The target was a TetR family transcriptional regulator C-terminal domain-containing protein from Bacillota: MNTAIESDDTHPELRKKAQKSLERMLQYIKEILYQGIQNCELRSNLDIDALATFIFSALEGGIMLSKLEGNNRHMQFNIESLSKYLEQFSLQSS

The starting binder was a nanobody: QVQLVETGGGLVQPGGSLRLSCTASGFTGSIILMTWYRQAPGKQRELVAVILTGDDSTNYTDSVRGRFTISRDNTKNMVYLQMNSLKPEDTAVYYCNVNTGRSWGQGTQVTVSS

Modelled complex:
């Protein structure tokens, strides 16, 4: 019933779809960070690739852990932590 | 400036249904995360549902799982919350958010009254 897309060696077509989904999500996150820099909302000396990877991992990990526990606790922690983490790169004063 | 407008709230009886809508305007980037929160009087705002736009992964707080469905319209930057089998405990102001932003709309009031 539930399809696990964690087995990447035996399902090459599912692995390709998962890779495309990952690439799209990472590209979207990179675009958001880049636009933040262009709009002078974020510092320009950011490692966009590293931040995008971290942000994506936190979001997917939050969903996975929340599904395993049957509640939103981990996702809520991750959203709150991401918001705080990103504030340190903000150009807004104080 | 990002503006969020929530609509679709109202007064319903227990067991009823509502469909909430959220429109994000003034947003100039890709949307990767869309969320619904709710805040009952005297309580903190709590996460209700989340959707990741890249793979459409969803999750729900336990008290709404199986009753609420988050969805989105890729072409219009809209997110929806279909709420079925409503209970008095679902009474709250419902807010949407995109990309964990700090901008909030006025929300839409949902009241479930027996």
């Amino acid at each position: 019933m539930n399809t696990a897309i964690e087995s990447d060696d035996t399902h090459p077509e599912l692995r390709k779809k998962a890779q495309k989904s990952l690439e799209r999500m990472l590209q979207y996150i990179k675009e958001i960070l880049y636009q933040g820099i262009q709009n002078c909302e974020l510092r320009s000396n950011l490692d966009i690739d590293a931040l995008a990877t971290f942000i994506f991992s936190a979001l997917e990990g939050g969903i996975m852990l929340s599904k395993l526990e049957g509640n939103n606790r981990h996702m809520q922690f991750n959203i709150e932590s991401l918001s705080k983490y990103l504030e340190q790169f903000s150009l807004q004063s104080s | 400036q990002v503006q969020l407008v929530e609509t679709g709230g109202g007064l319903v009886q227990p067991g009823g249904s509502l469909r909430l809508s959220c429109t994000a305007s003034g947003f100039t980037g890709s949307i990767i995360l869309m969320t619904w929160y709710r805040q009952a009087p005297g309580k903190q705002r709590e996460l209700v549902a989340v959707i990741l736009t890249g793979d459409d992964s969803t999750n729900y707080t336990d008290s709404v799982r199986g009753r609420f469905t988050i969805s989105r319209d890729n072409t219009k930057n809209m997110v929806y919350l279909q709420m079925n089998s409503l209970k008095p405990e679902d009474t709250a102001v419902y807010y949407c958010n995109v990309n964990t932003g700090r901008s909030w709309g006025q929300g839409t009031q949902v009241t479930v009254s027996s």

The site was a largely helical surface of the target, with hydrophobic residues such as Ile29, Leu59 and Ile79 among polar ones such as Gln35, Glu60 and Asn72. Numbering runs sequentially along each chain, without an antibody scheme. Every verdict on binding came from a prediction of the interface, so outcomes and structures alike were computed, not measured.

Each design was compared with the working design, meaning the best so far, and mutations were kept only where I say so. Mutated residues always belong to the nanobody.

The first design had valine in place of Ser30, phenylalanine in place of Leu52, valine in place of Thr58 and arginine in place of Asn59. The starting nanobody had no reliable placement, so their original contacts were unknown. The set was predicted to be tolerated, with no real gain, and the placement stayed uncertain.

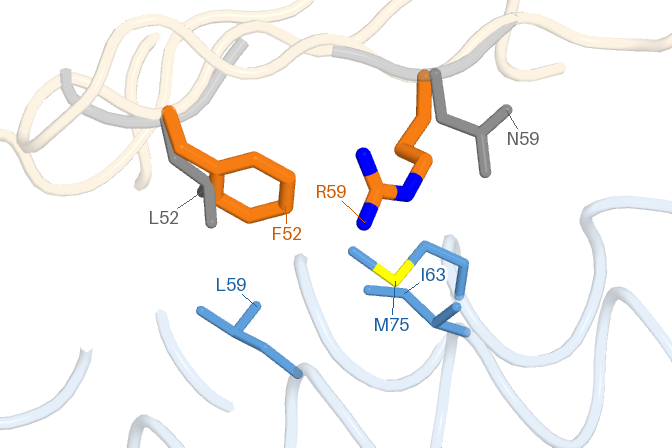
Arg59 and Phe52 near target Leu59, Ile63 and Met75, with the old binder laid onto the new pose (old side chains gray, new orange, target blue). Only one of the repeated predictions is pictured each time, with dashes for its possible hydrogen bonds; the text follows the consensus of the predictions, so the two can differ.

Phenylalanine in place of Leu52, a CDR2 residue with no assignable partners yet, was then tried alone. It was predicted to be damaging. Neither version docked convincingly, so no contact explained this.

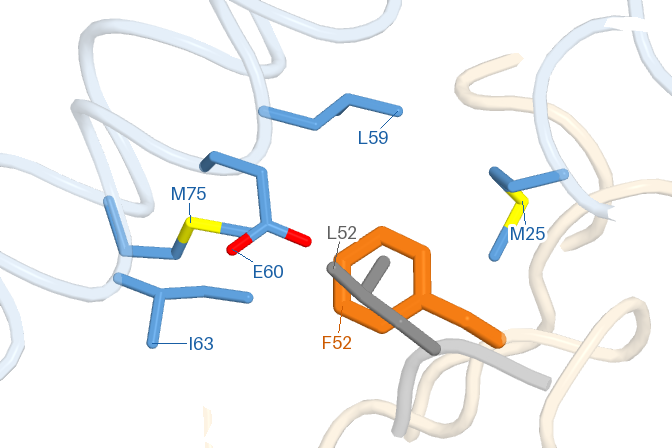
Phenylalanine in place of Leu52, near target Met25, Leu59 and Ile63.

Next came asparagine in place of Ser57, another CDR2 residue whose contacts were unknown. This was predicted to be strongly advantageous and became the working design. The nanobody now had a defined pose, with Asn57 hydrogen bonding to target Glu60 and Lys67 and resting against target Ile63. An amide reaches further than serine's hydroxyl and both donates and accepts hydrogen bonds, which probably suited this oppositely charged pair.

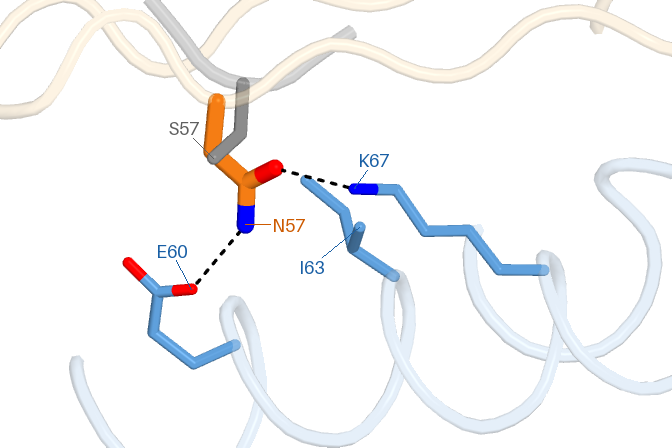
Asparagine in place of Ser57, with target Glu60, Ile63 and Lys67.

In CDR1, tyrosine went in place of Gly29, which had only grazed target Gln35. The mutation was predicted to be tolerated, making little difference. The ring lay against target Ile32 and Gln35, so there was apparently room for it, though the added contact brought no clear benefit.

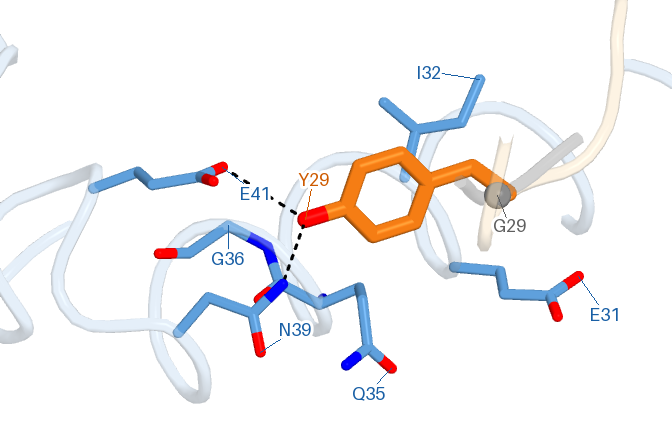
Tyrosine in place of Gly29, with target Ile32, Gln35 and Glu41.

Another design paired tryptophan in place of Ile32 with glutamate in place of Asn59. The isoleucine had nestled against target Met25, Tyr28, Ile29 and Ile32. The asparagine, in CDR2, had touched target Lys67 and hydrogen bonded to target Asn72 and the backbone of Asn71. The pair was predicted to be severely damaging, and no dependable pose remained. The indole may have overcrowded its patch, or glutamate, which cannot donate hydrogen bonds, may have broken the polar network.

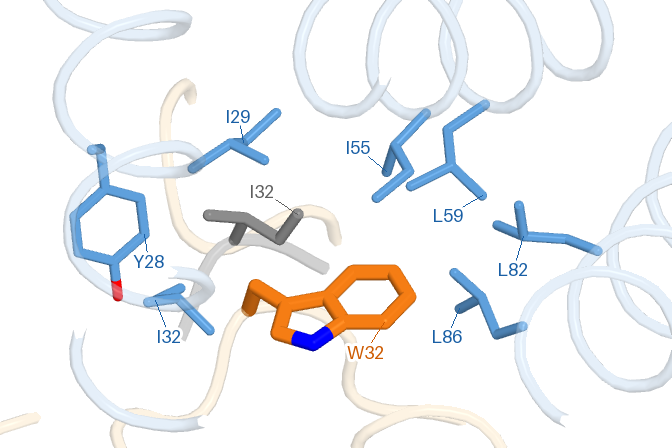
Tryptophan in place of Ile32, near target Tyr28, Ile29, Ile32 and Leu59.

Phenylalanine in place of Leu33 enlarged a CDR1 residue that leaned on target Ile79. It was predicted to be damaging. The ring kept that contact and reached target Leu59, and the nanobody's Ser30 met target Ile32, but the nanobody's Ile32 lost target Tyr28. The extra bulk may have pushed the loop out of its preferred fit.

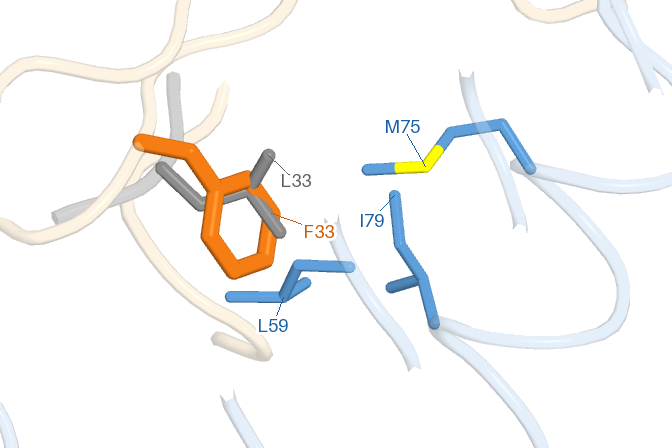
Phenylalanine in place of Leu33, with target Leu59, Met75 and Ile79.

The next design combined serine in place of Gly29, glycine in place of Leu52, serine in place of Thr53 and asparagine in place of Asp55. Leu52 had sat among target Met25, Leu59, Glu60 and Ile63. Gly29 had brushed target Gln35, Thr53 had brushed target Met25 and Tyr28, and Asp55 had lain near the like charge of target Glu60. Together they were predicted to be very damaging, leaving the pose unresolved. Removing leucine's hydrophobic bulk was a plausible cause, though it was not isolated.

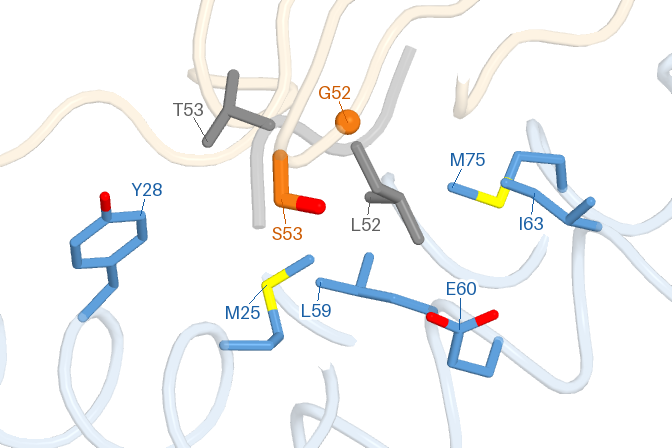
Glycine in place of Leu52 and serine in place of Thr53, laid onto the earlier pose near target Met25, Tyr28 and Leu59.

Isoleucine in place of Leu33, which touched target Ile79, came with arginine in place of Thr53, which skimmed target Met25 and Tyr28. These mutations were predicted to be damaging. Ile33 still met target Ile79 and Arg53 lay on target Tyr28, but Thr100 in CDR3 stopped packing against target Ser83. Either change could have shifted the nanobody.

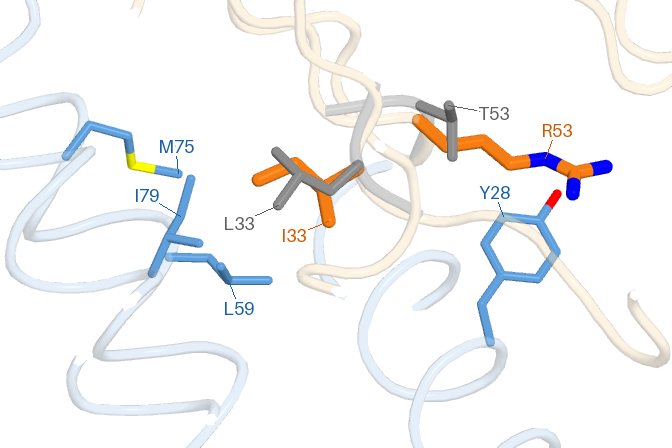
Isoleucine in place of Leu33 and arginine in place of Thr53, with target Tyr28 and Ile79.

Tryptophan was tried in place of Gly29, at the fringe of target Gln35. This was predicted to be highly damaging, and the nanobody could no longer be placed reliably. Since tyrosine had fitted here, the broader double ring may have been the problem, but no contacts were available to confirm it.

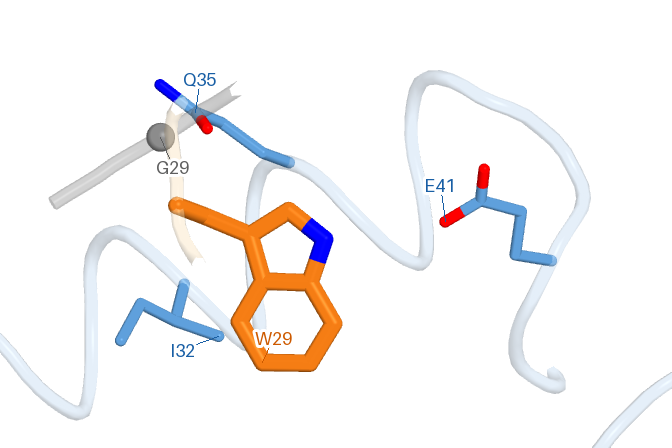
Tryptophan in place of Gly29, laid onto the earlier pose near target Ile32, Gln35 and Glu41.

One design carried leucine in place of both Ser30 and Ile32, and tyrosine in place of both Leu52 and Asn57. Ser30 had touched target Tyr28 and hydrogen bonded to target Glu31. Ile32 and Leu52 had covered the hydrophobic surface around target Ile29 and Leu59, and Asn57 had bridged target Glu60 and Lys67. The combination was predicted to be severely damaging, with no credible pose. Losing the amide bridge might have been enough, but the blame could not be divided.

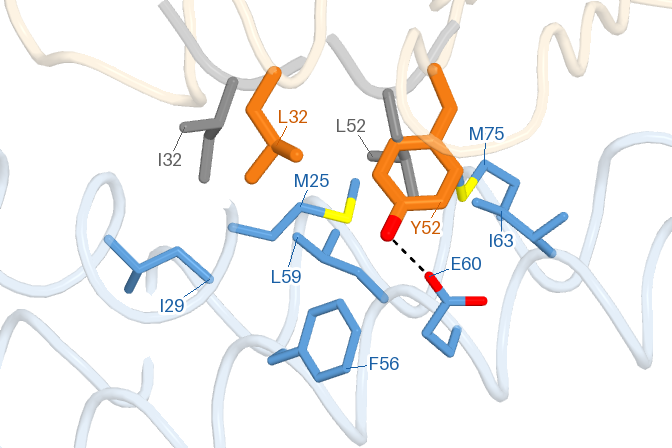
Tyrosine in place of Leu52 and leucine in place of Ile32, near target Ile29, Leu59 and Ile63.

Tryptophan then went in place of both Val50 and Asn59. The valine, in CDR2, had rested on target Ile63 and Met75, and the asparagine had bonded to target Asn71 and Asn72. The result was predicted to be very damaging, and the docking became uncertain. Two indoles were probably too much where small side chains had fitted closely.

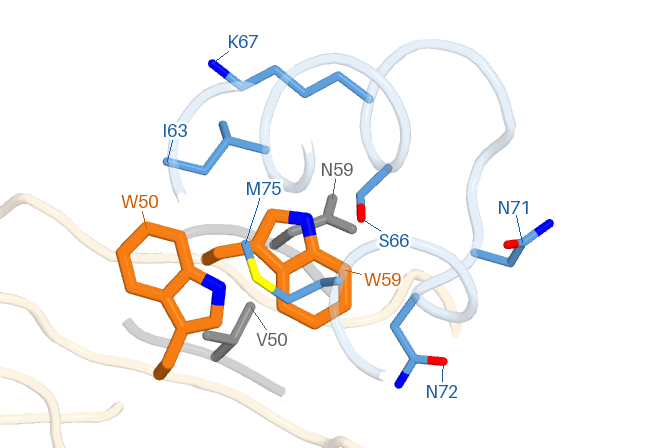
Tryptophan in place of Val50 and Asn59, near target Ile63, Asn72 and Met75.

In CDR3, valine was put in place of Asn99, which made only glancing contact with target Ile32. It was predicted to be damaging. Valine merely brushed target Leu82, Ser83 and Leu86. Elsewhere, the nanobody gained hydrogen bonds to target Tyr28 and packing on Met75, but lost its bond to target Glu31, and its Ile32 and Leu52 both left target Met25. Asn99 may therefore have mattered through loop shape.

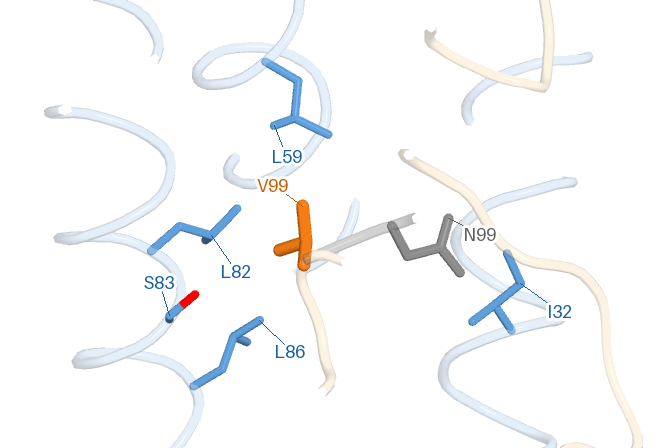
Valine in place of Asn99, with target Leu82, Ser83 and Leu86.

Glutamine in place of Asn59 added one methylene to the side chain that touched target Lys67 and bonded to target Asn71 and Asn72. This was predicted to be strongly damaging. Glutamine kept the target's Asn72 and packed along its Ile63, Ser66 and Lys67, but bonded to the backbone of Ser66 instead of Asn71. The nanobody's Val50 lost target Ile63, and its Thr58 lost a backbone bond to target Lys67. The longer amide probably displaced the strand, suggesting that length mattered as well as chemistry.

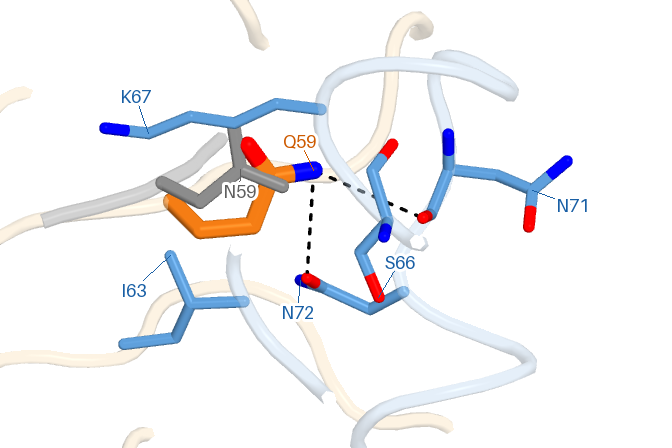
Glutamine in place of Asn59, with target Ser66, Lys67, Asn71 and Asn72.

Glutamate in place of Leu52 was combined with serine in place of Asn99. The leucine had contacted target Met25, Leu59, Glu60 and Ile63, while the asparagine had just reached target Ile32. The two were predicted to be highly damaging, and no trustworthy pose emerged. A carboxylate among hydrophobic residues and beside another glutamate would be costly, although the serine could also have contributed.

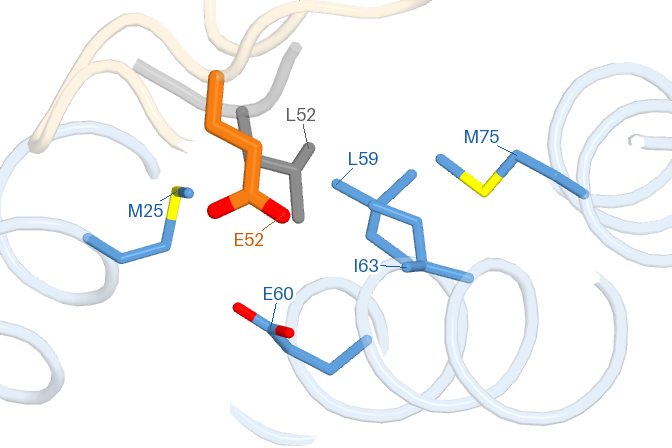
Glutamate in place of Leu52, laid onto the earlier pose near target Leu59, Glu60 and Ile63.

Also in CDR2, tyrosine went in place of Gly54 and leucine in place of Thr58. Their backbones had hydrogen bonded to target Arg24 and Lys67, respectively. The pair was predicted to be advantageous, and both joined the working design. Tyr54 gave up the arginine bond but packed against target Met25, Tyr28, Phe56 and Glu60, also hydrogen bonding to that glutamate. Leu58 kept the backbone bond. The nanobody's Asp55 took over packing on target Met25 from its Ile32 and Leu52, and its Ser30 traded target Glu31 for target Ile32. Filling space beside the target's aromatics was the likeliest benefit, though neither mutation was tested alone.

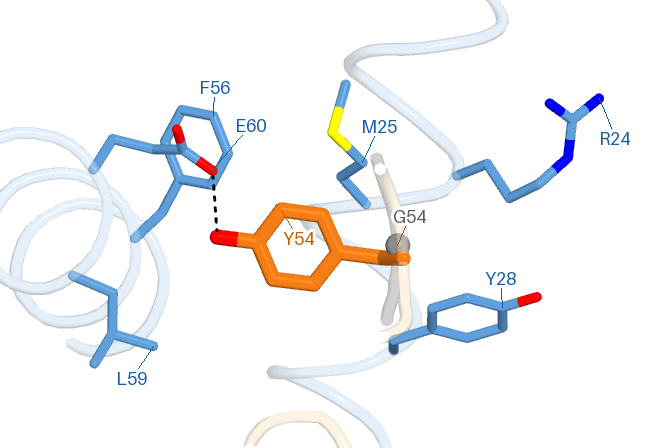
Tyrosine in place of Gly54, with target Met25, Tyr28, Phe56 and Glu60.

Then came tryptophan in place of Thr35, methionine in place of Tyr54, tyrosine in place of Asn57 and leucine in place of Asn59. Thr35, in CDR1, had grazed target Ile79. The other three had hydrogen bonded to target Glu60, Lys67, Asn71 and Asn72 between them. This design was predicted to be severely damaging and had no settled pose, probably because so many polar partners changed at once.

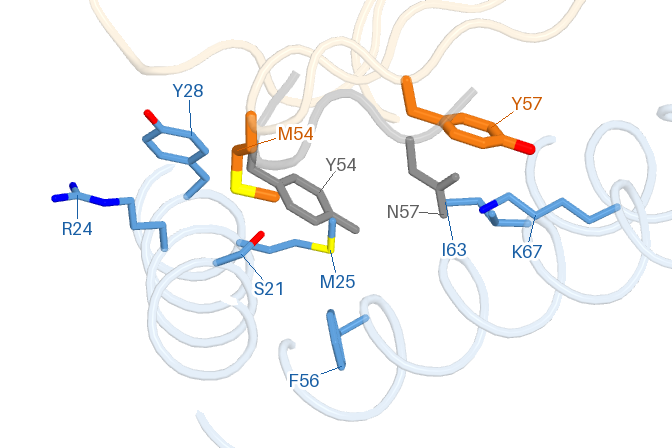
Methionine in place of Tyr54 and tyrosine in place of Asn57, near target Tyr28, Phe56 and Lys67.

Glycine in place of Asn57, the bridge between target Glu60 and Lys67, accompanied methionine in place of Leu58, whose backbone bonded to that lysine. They were predicted to be damaging. Gly57 made no lasting contact, and Met58 only skimmed target Ile63 and Lys67. The lost hydrogen bonds likely accounted for the decline.

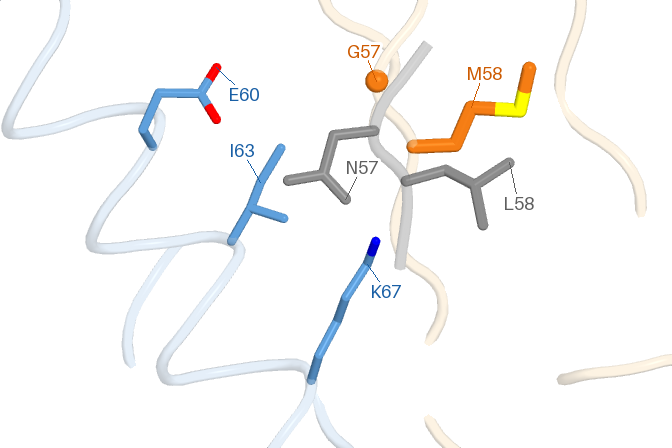
Glycine in place of Asn57 and methionine in place of Leu58, with target Glu60, Ile63 and Lys67.

Tyrosine in place of Ser30 enlarged a residue that now rested on target Ile32. It was predicted to be tolerated, with essentially no change. The ring kept that contact and added target Glu31, perhaps staying too exposed to contribute much.

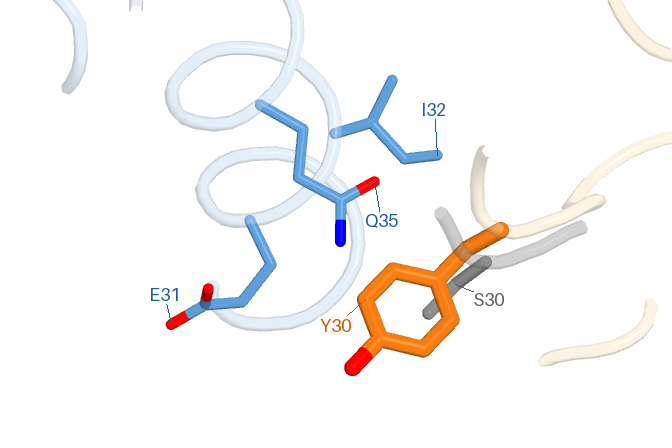
Tyrosine in place of Ser30, with target Glu31, Ile32 and Gln35.

A further design had tyrosine in place of Gly29, leucine in place of Ile32, methionine in place of Thr100 and arginine in place of Gly101. Gly29 had brushed target Gln35, and Ile32 had lain against target Ile29 and Ile32. Thr100 had touched target Ser83 and bonded to it through the backbone, while Gly101 had no steady partner. The set was predicted to be advantageous and became the working design.

Tyr29 packed on target Ile32, Gln35 and Glu41 and hydrogen bonded to the glutamate. Leu32 added target Leu59 to its contacts, and Met100 reached target Ile79 and Leu82 while keeping the backbone bond. Arg101 found no steady partner either. The nanobody's Ser30 gained a backbone bond to target Gln35, and its Arg102 lost a bond to target Ser83. Fuller hydrophobic coverage probably helped, but no single mutation could be credited, and Tyr29 alone had earlier been neutral.

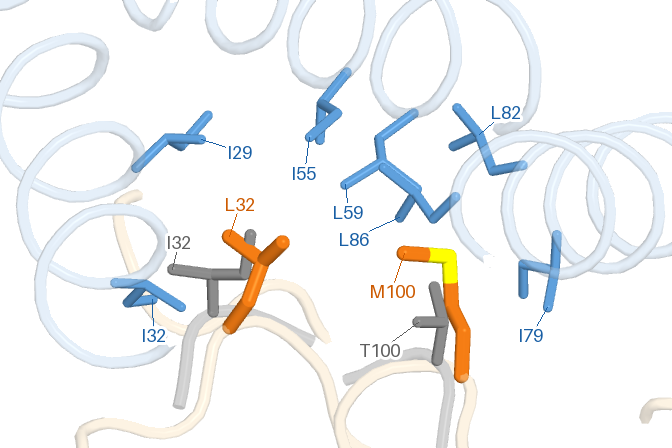
Leucine in place of Ile32 and methionine in place of Thr100, with target Ile29, Leu59, Ile79 and Leu82.

That design was the best overall, with a confidently modelled interface and a large predicted improvement over the start: QVQLVETGGGLVQPGGSLRLSCTASGFTYSILLMTWYRQAPGKQRELVAVILTYDDNLNYTDSVRGRFTISRDNTKNMVYLQMNSLKPEDTAVYYCNVNMRRSWGQGTQVTVSS

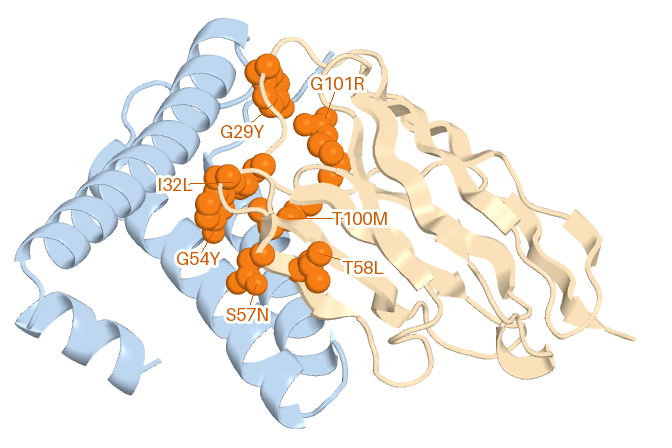
The final complex, with the target pale blue, the nanobody pale orange and side chains differing from the start as orange spheres.

For this target, the predictions favored two precisely sized polar anchors in CDR2: Asn57 between target Glu60 and Lys67, and Asn59 against target Asn71 and Asn72. Around them, they favored aliphatic side chains on the hydrophobic surface, with Leu32 and Leu52 meeting target Leu59, Val50 on target Met75, and Leu33 and Met100 on target Ile79. Tyrosines at 54 and 29, each adopted alongside other mutations, combined ring packing with hydrogen bonds to target Glu60 and Glu41. The framework took part too, with Tyr37 and Leu47 against target Gln76.

On their own, glutamine at 59, tryptophan at 29, phenylalanine at 33 and valine at 99 were all disfavored. So were combinations that replaced Asn57, removed or charged the side chain at 52, or put tryptophan at 32, 35 or 50. Extra contacts alone did not improve the predictions, which favored filling available space while preserving the CDR2 hydrogen bonds.